The target is a REPA_OB_2 domain-containing protein from Spiruromorpha.

Target sequence: MSGEVVRPTSISQLLPNMKSVNLTFIVLDVGQSRRTPQGHDVRTIRVADPTGSVLMGVWNDVGDKICSGDIWRLRHHGHQLIKL

Starting nanobody, numbered sequentially along the chain: QVQLQESGGGLVQAGGSLTLSCAVSGLTSSINAMGWFRQAPGKEREFVAAIGWSGGSTYYTDSVKGRFTISRDNAKNTVFLQMNSLKPEDTAVYYCAATQIYYPGFGIEPEQYEYWGQGTQVTVSS

The two are predicted to dock like this:
């Protein structure tokens, strides 16, 4: 881990391209995968924490691993999704 | 459900400035982020800048950092792109875009935005 204490991020605090993210959420719903014109796979999941819920876009094969009821953490500038 | 309309484009000399505006209407409470993209003749649409709907977080492509500023006026549901120190390479049609979805990491691809304006031409003469 980094030597830096990263404060928890709530869904109500999410912003595009957040530099520092430490979000824990439950997956409420997993949408169908779709292929973009550029050839990437993407799906939309609905996720929640105590502060609310949001639609979250997930790319490529990481989305295949996500199921309703799962608890995941998003860290490291939004690049790291970890199933808990 | 969300409608976007750009304005403020035009012809400007290199080194000049322009301000683009994007009027946002419809179901604005569902918006997560807004962005500006541009498309030069013969090129793909490329990311310029993005702002969170709350107005606190911004992100810019490298070629415009320090020259362009994205901002939002909450009272008027309007997003702005202040473009300073314009170069001929900035010549393009500029598009305003909006998304209701949070994308971890990289919110800079056109397919991440569901709503688009019609575009406004910016031409920078040398």
């Amino acid at each position: 881990m980094s030597g830096e204490v990263v404060r928890p991020t709530s869904i109500s605090q999410l912003l595009p391209n957040m530099k520092s993210v430490n979000l824990t959420f439950i997956v409420l719903d997993v949408g169908q995968s779709r292929r973009t014109p550029q050839g990437h796979d993407v799906r939309t999941i609905r996720v929640a924490d105590p502060t609310g819920s949001v639609l979250m876009g997930v790319w490529n094969d990481v989305g295949d691993k996500i199921c309703s009821g799962d608890i995941w953490r998003l860290r490291h500038h939004g690049h790291q999704l970890i199933k808990l | 459900q969300v409608q976007l309309q750009e304005s403020g484009g035009g012809l400007v000399q290199a080194g000049g400035s322009l301000t683009l505006s994007c009027a946002v209407s419809g179901l604005t409470s569902s918006i997560n982020a807004m962005g500006w993209f541009r498309q030069a003749p013969g090129k793909e649409r490329e990311f310029v800048a993005a702002i969170g709907w709350s107005g606190g977080s911004t992100y810019y492509t490298d070629s415009v950092k320090g020259r362009f500023t994205i901002s939002r006026d909450n009272a008027k549901n309007t997003v702005f792109l202040q473009m300073n120190s314009l170069k001929p390479e900035d010549t393009a049609v500029y598009y305003c875009a909006a998304t209701q979805i949070y994308y971890p990491g990289f919110g800079i691809e056109p397919e991440q935005y569901e709503y688009w304006g019609q575009g406004t031409q910016v031409t920078v003469s040398s």

All structures and binding effects described here are computed, not measured.

The first trial is P104M, in the nanobody's CDR3, where the proline rests against the target's M56, L74 and G78. Under P104M, predicted affinity goes down. The variant has no reliable bound pose, so there are no new contacts to read. Methionine is hydrophobic enough for this surface, but it probably cannot replace a compact ring that also restrains the backbone.

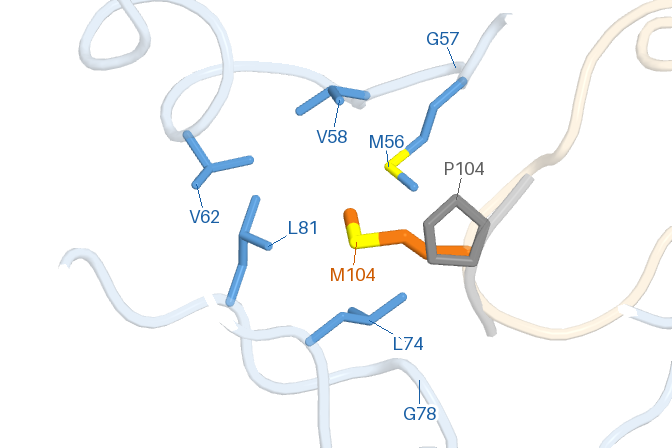
P104M near target M56, L74 and G78, with the old side chain gray, the new one orange and target residues blue. The close-ups each come from a single predicted structure, whose polar contacts are dashed; the discussion ignores those that don't recur across predictions.

Next comes Y102R. This CDR3 tyrosine lies against the target's L14, L15, M56 and L74, while its backbone hydrogen-bonds to the backbones of target L55 and G57. Once Y102R is made, the binder is expected to grip more loosely than the working design. No convincing complex emerges, plausibly because a charge is costly to bury among leucines and methionine.

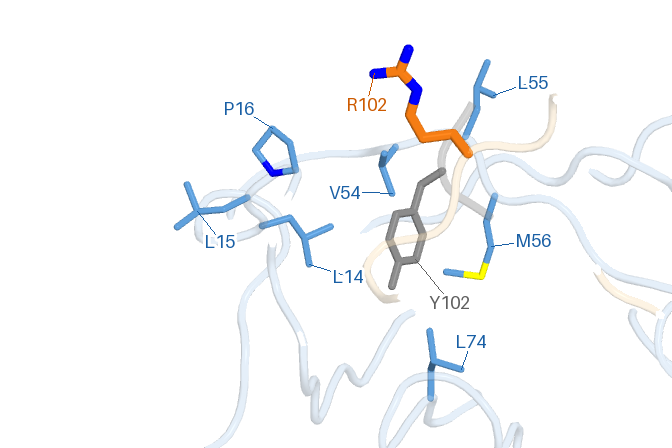
Y102R with target L14, L15, M56 and L74.

Y102E puts the opposite charge into the same hydrophobic pocket. Given Y102E, the model expects diminished binding, and the placement is again uncertain. With neither sign tolerated, the trouble is probably lost nonpolar packing more than repulsion from a particular charge.

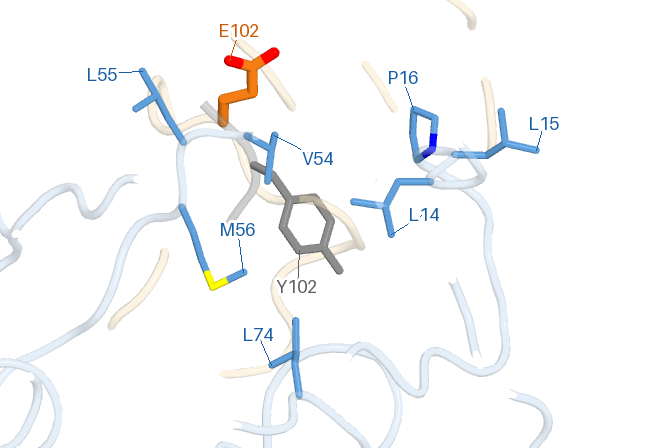
Y102E beside target L14, L15, M56 and L74.

Y103L replaces the neighboring tyrosine, which hydrogen-bonds to target R34 and lies over target G57. It is likely a setback. The pose is unresolved, but leucine cannot make a side-chain hydrogen bond and may cover the glycine less well than a flat ring.

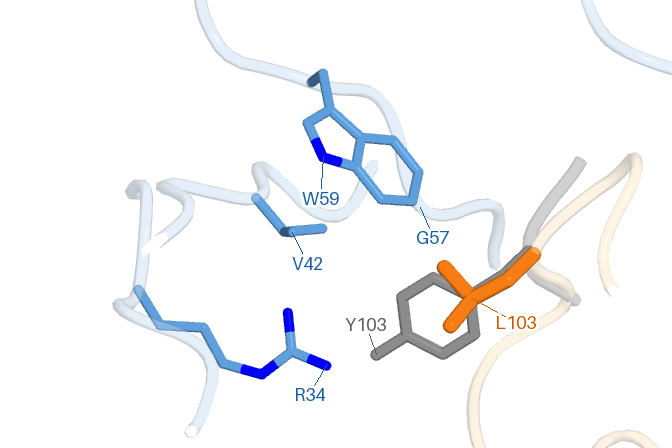
Y103L near target R34, G57 and W59.

I101F enlarges a CDR3 side chain that packs against the target's L55 and M56. Introduced into the working design, it loosens predicted binding. With no dependable pose, I can only suggest that the ring is too bulky beside this target strand.

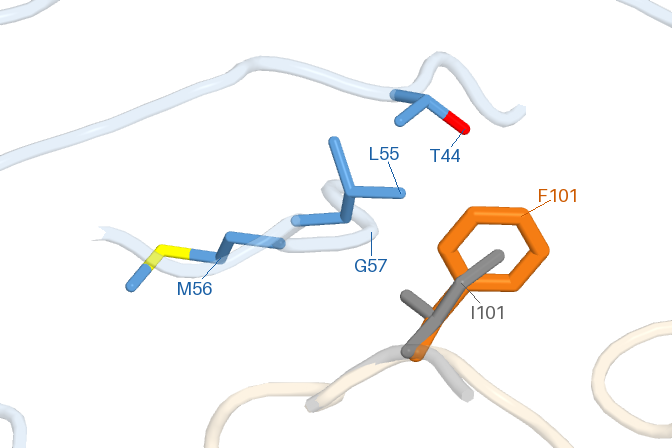
I101F with target T44, L55 and M56.

Y102K returns to the tyrosine among target L14, L15, M56 and L74. Under Y102K, computed affinity falls, and the binder finds no settled position. Lysine's aliphatic stem is presumably a poor stand-in for a ring, especially with a charge at its tip.

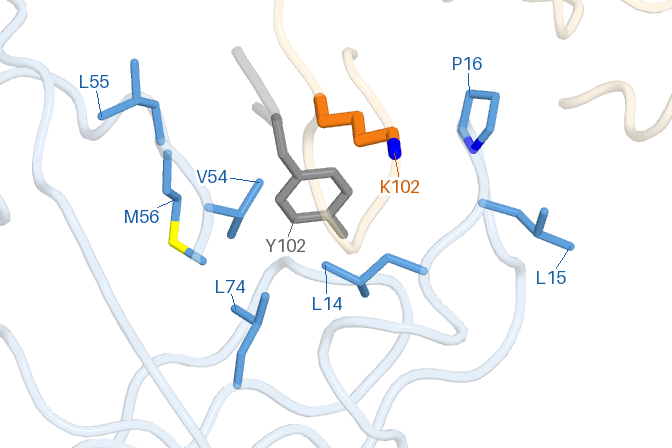
Y102K beside target L14, L15, M56 and L74.

I101V and Y102T together shrink the residue against target L55 and M56 and its neighbor in the leucine-lined pocket. Once both are made, the modelled grip is looser, with no trustworthy pose. Lost hydrophobic surface is a reasonable explanation, though this trial cannot divide the blame.

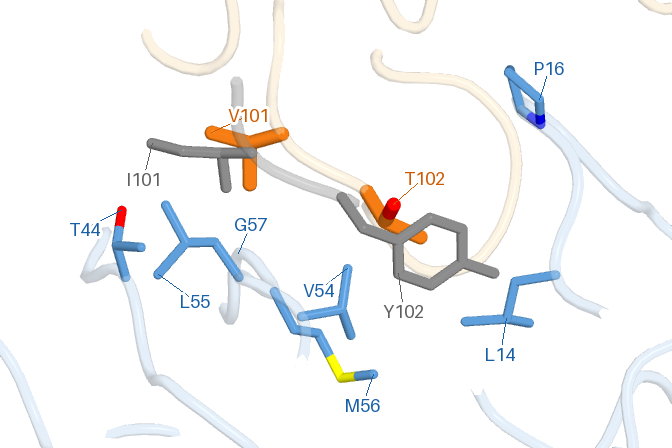
I101V and Y102T near target L14, L55, M56 and G57.

The next trial pairs G52I in CDR2 with E111Q in CDR3. The glycine only grazes target P16, and the glutamate brushes target T36, Q38, H40 and W59. Given this pair, the model expects weaker binding and cannot place the nanobody securely. Either added bulk or lost charge could be responsible.

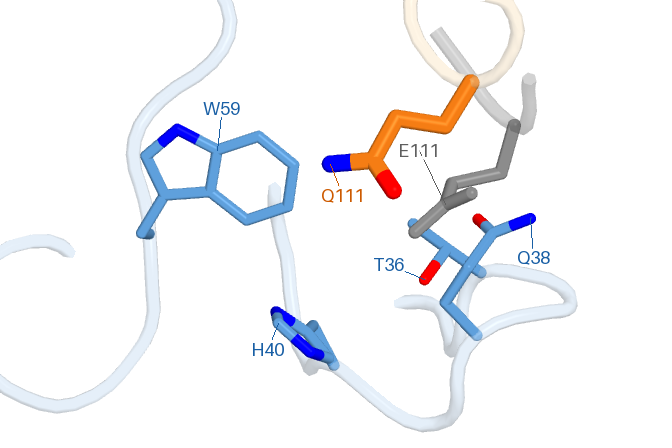
E111Q with target T36, Q38, H40 and W59.

Y102V offers a small, purely nonpolar side chain where tyrosine meets target L14, L15, M56 and L74. It is likely a step backward. The pose is again indeterminate, and hydrophobicity alone seems insufficient to fill this pocket.

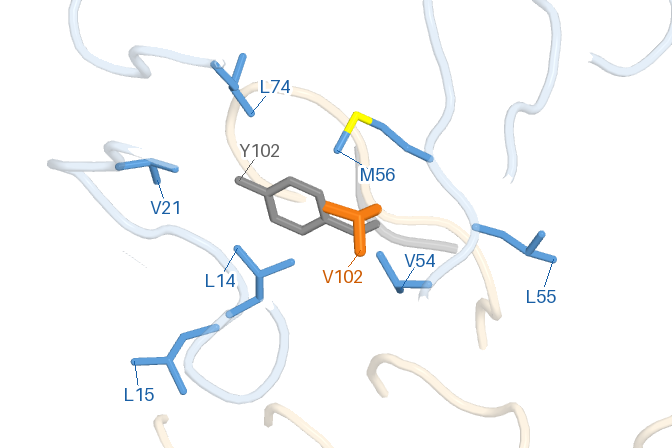
Y102V among target L14, L15, M56 and L74.

F106G and G107S alter adjacent CDR3 residues, each in only glancing contact with target N17. Built into the working design, the pair tightens predicted binding, and both are carried forward. G106 still just skims N17, but the backbone of S107 now hydrogen-bonds to it. Moving the glycine may let the loop turn more favorably toward the target, though neither substitution is tested alone.

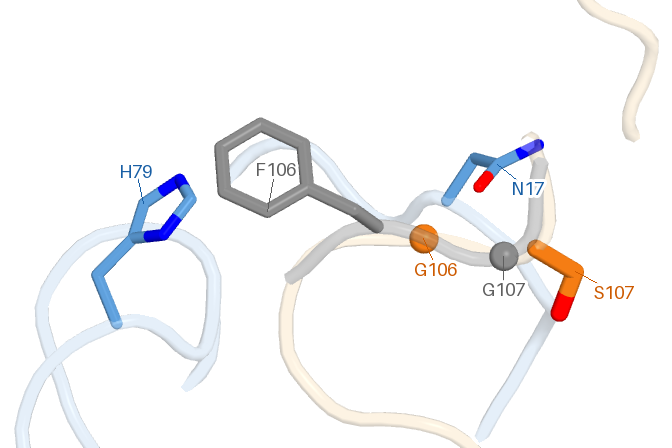
F106G and G107S near target N17 and H79.

N32F, in CDR1, replaces an asparagine that scarcely reaches target P16. Under N32F, predicted affinity goes up, and the phenylalanine joins the working design. Its ring packs against the target's L14, L15 and P16. This loop is nonpolar, so the gain probably comes from covering surface that the small amide left exposed.

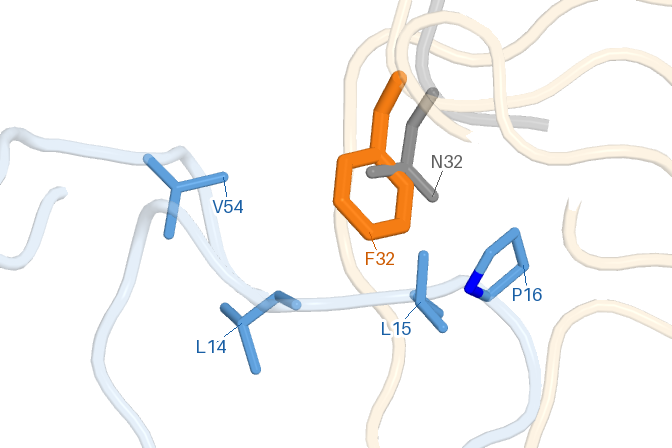
N32F with target L14, L15, P16 and V54.

Y102I revisits the tyrosine, which in the updated working design contacts target L14, M56 and L74. Once Y102I is made, the binder is predicted to hold on far more loosely. The backbone hydrogen bonds to target L55 and G57 survive, but isoleucine packs on L14 and V54 and gives up M56 and L74. Backbone pairing apparently cannot compensate for an underfilled pocket.

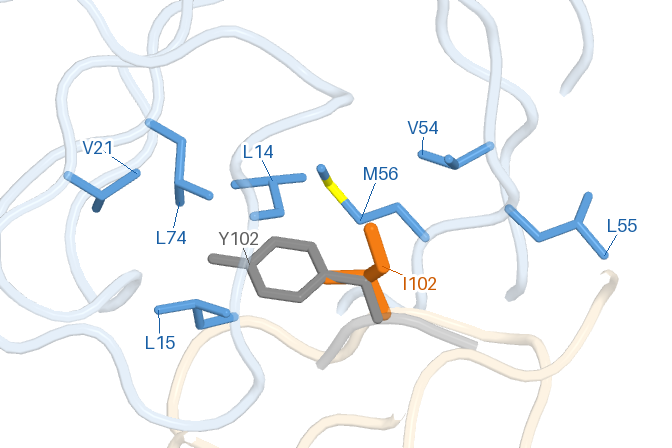
Y102I beside target L14, V54, M56 and L74.

Y59F and Y102L come together. Y59, in CDR2, leans on target P16 and N17, while Y102 spans target L14, M56 and L74. Given both, the model expects diminished binding. F59 keeps N17 but loses P16, and L102 keeps L14, M56 and the backbone bonds but loses L74. Either loss could matter, although the second fits the idea that this pocket needs tyrosine's reach.

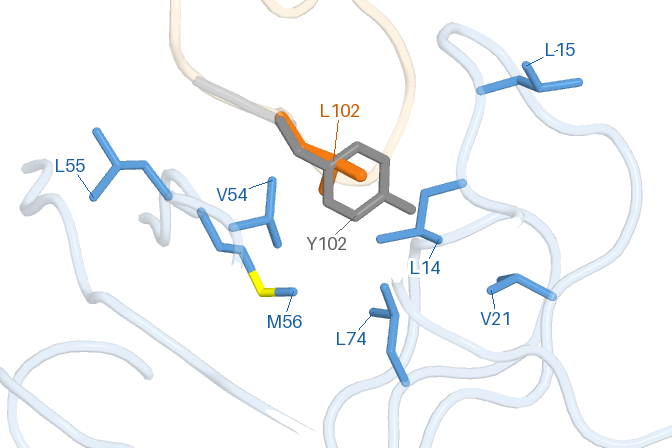
Y102L among target L14, M56 and L74.

F32E puts a carboxylate where the phenylalanine covers target L14, L15 and P16. It is likely a large setback. Glutamate loses that packing and makes only a faint contact with target V54, consistent with a patch that rewards a hydrophobic cover and offers little to a charge.

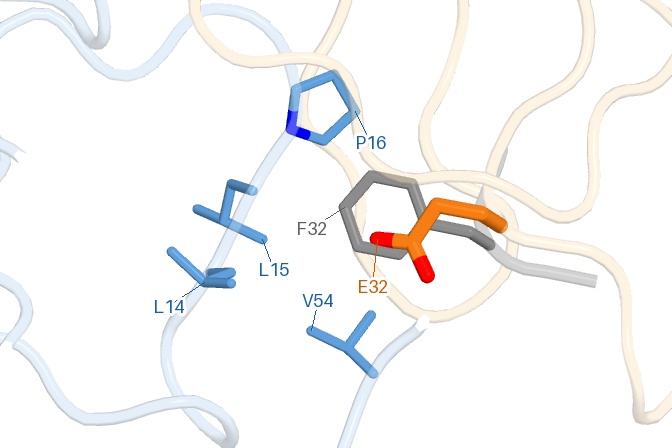
F32E near target L14, L15, P16 and V54.

Y102T now appears alone, removing the ring from target L14, M56 and L74. In the working design, it greatly loosens modelled binding. Threonine keeps the backbone bonds and packs on target M18, V54 and M56, and the binder's S107 gains a backbone-to-backbone hydrogen bond with target P16. These additions apparently fall well short of replacing the ring's contacts with L14 and L74.

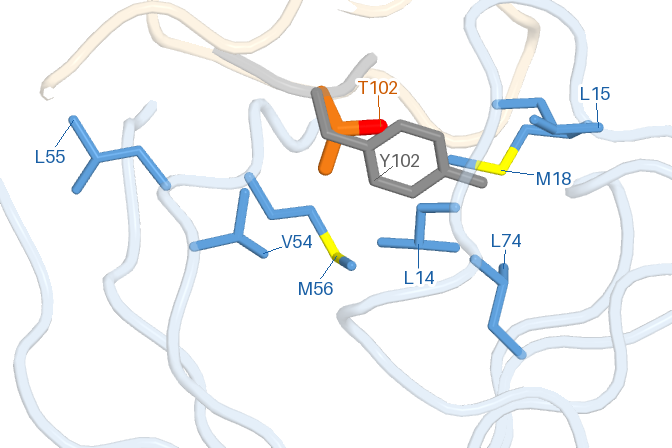
Y102T with target L14, M18, V54, M56 and L74.

G52Y adds a large ring at the glycine that lightly touches target P16. Under G52Y, computed affinity goes down. The tyrosine does pack on P16, but the binder's A33 loses its contact with that proline and its S57 loses target L15. The ring probably props the surfaces apart, making a contact at its neighbors' expense.

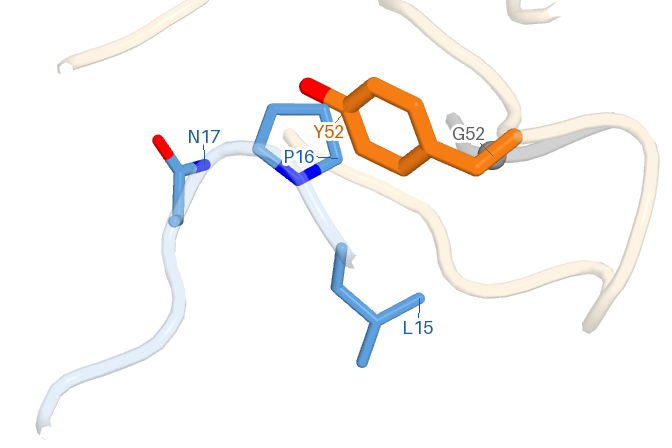
G52Y beside target L15, P16 and N17.

Q100T shortens a CDR3 residue that only brushes target L55. Once Q100T is made, the binder is expected to grip more tightly, and the substitution is kept. Threonine touches L55 just as lightly, so local contacts do not explain the gain. Farther along the loop, S107 recovers its backbone hydrogen bond to target N17, which had lapsed in the working design. The β-branched residue may be helping to set the loop's shape.

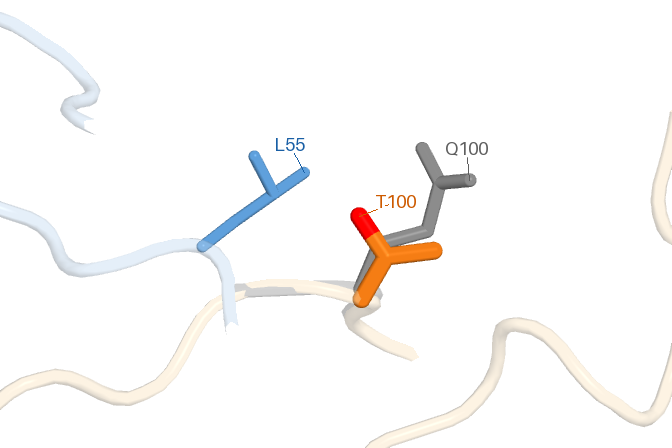
Q100T next to target L55.

F32K and G52L change both the ring on target L14, L15 and P16 and the glycine at the edge of P16. Given these two, the model expects much weaker binding and finds no credible pose. Their effects cannot be separated, but both repeat earlier patterns, with charge against a nonpolar loop and bulk where space seems short.

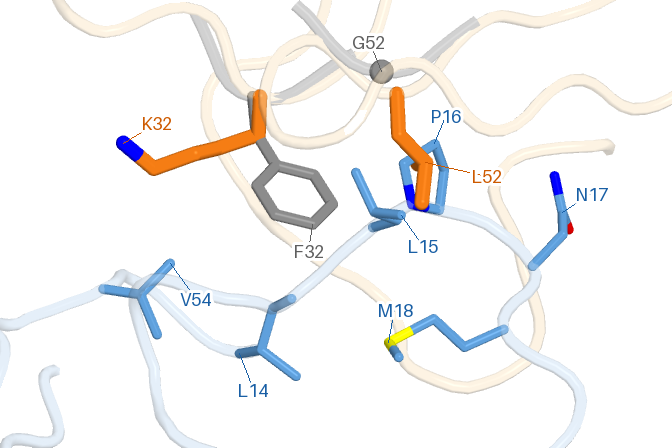
F32K and G52L, laid onto the earlier design's pose, near target L14, L15 and P16.

T100P and I101V alter the threonine that skims target L55 and the isoleucine that now packs on target T44, L55 and M56. Together they are likely a wash, and the working design stays as it is. P100 packs more fully on L55, while V101 keeps L55 and M56 but loses T44, and the binder's E111 loses its packing on target T36. The gains and losses may simply cancel.

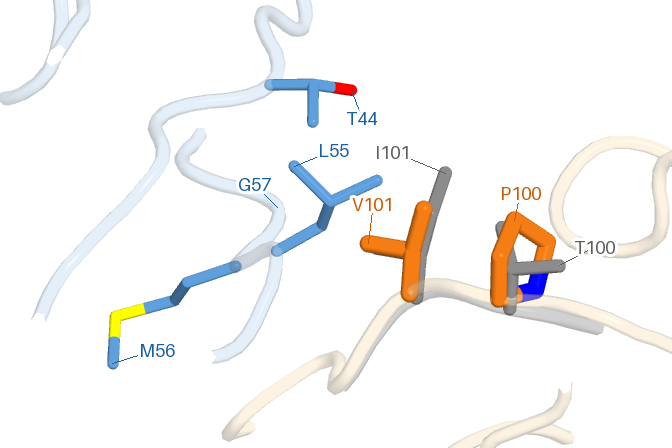
T100P and I101V with target T44, L55 and M56.

The best design overall carries N32F, Q100T, F106G and G107S. It is predicted to bind far better than the starting nanobody, though its modelled interface is only moderately certain.

Final sequence: QVQLQESGGGLVQAGGSLTLSCAVSGLTSSIFAMGWFRQAPGKEREFVAAIGWSGGSTYYTDSVKGRFTISRDNAKNTVFLQMNSLKPEDTAVYYCAATTIYYPGGSIEPEQYEYWGQGTQVTVSS

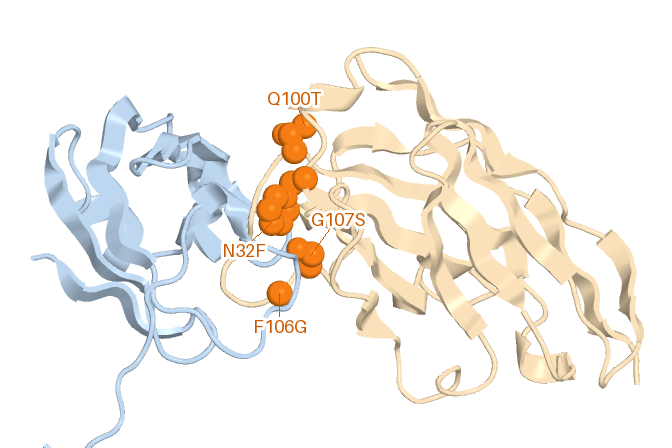
The final complex, with the target pale blue, the binder pale orange and side chains that differ from the start as orange spheres.

The predictions favor a binder whose CDR3 pairs its backbone with target L55 and G57 and covers the hydrophobic surface alongside. Binder position 102 is best served by tyrosine, reaching target L14, M56 and L74, since every charged or smaller replacement fares worse. Around it, the preference is for a modest branched side chain at 101, tyrosine at 103 over target G57 and W59, and proline at 104 against target M56, L74 and G78.

On the target's L14–N17 loop, the predictions favor an aromatic ring from binder position 32, with glycine at 52 leaving room for A33 and S57 to make contact. Threonine at 100 and the G106–S107 pair also help, perhaps by positioning the CDR3 backbone to hydrogen-bond with target N17. The things to avoid are charge at 32 or 102, shrinking 102, and added bulk at 52 or 101.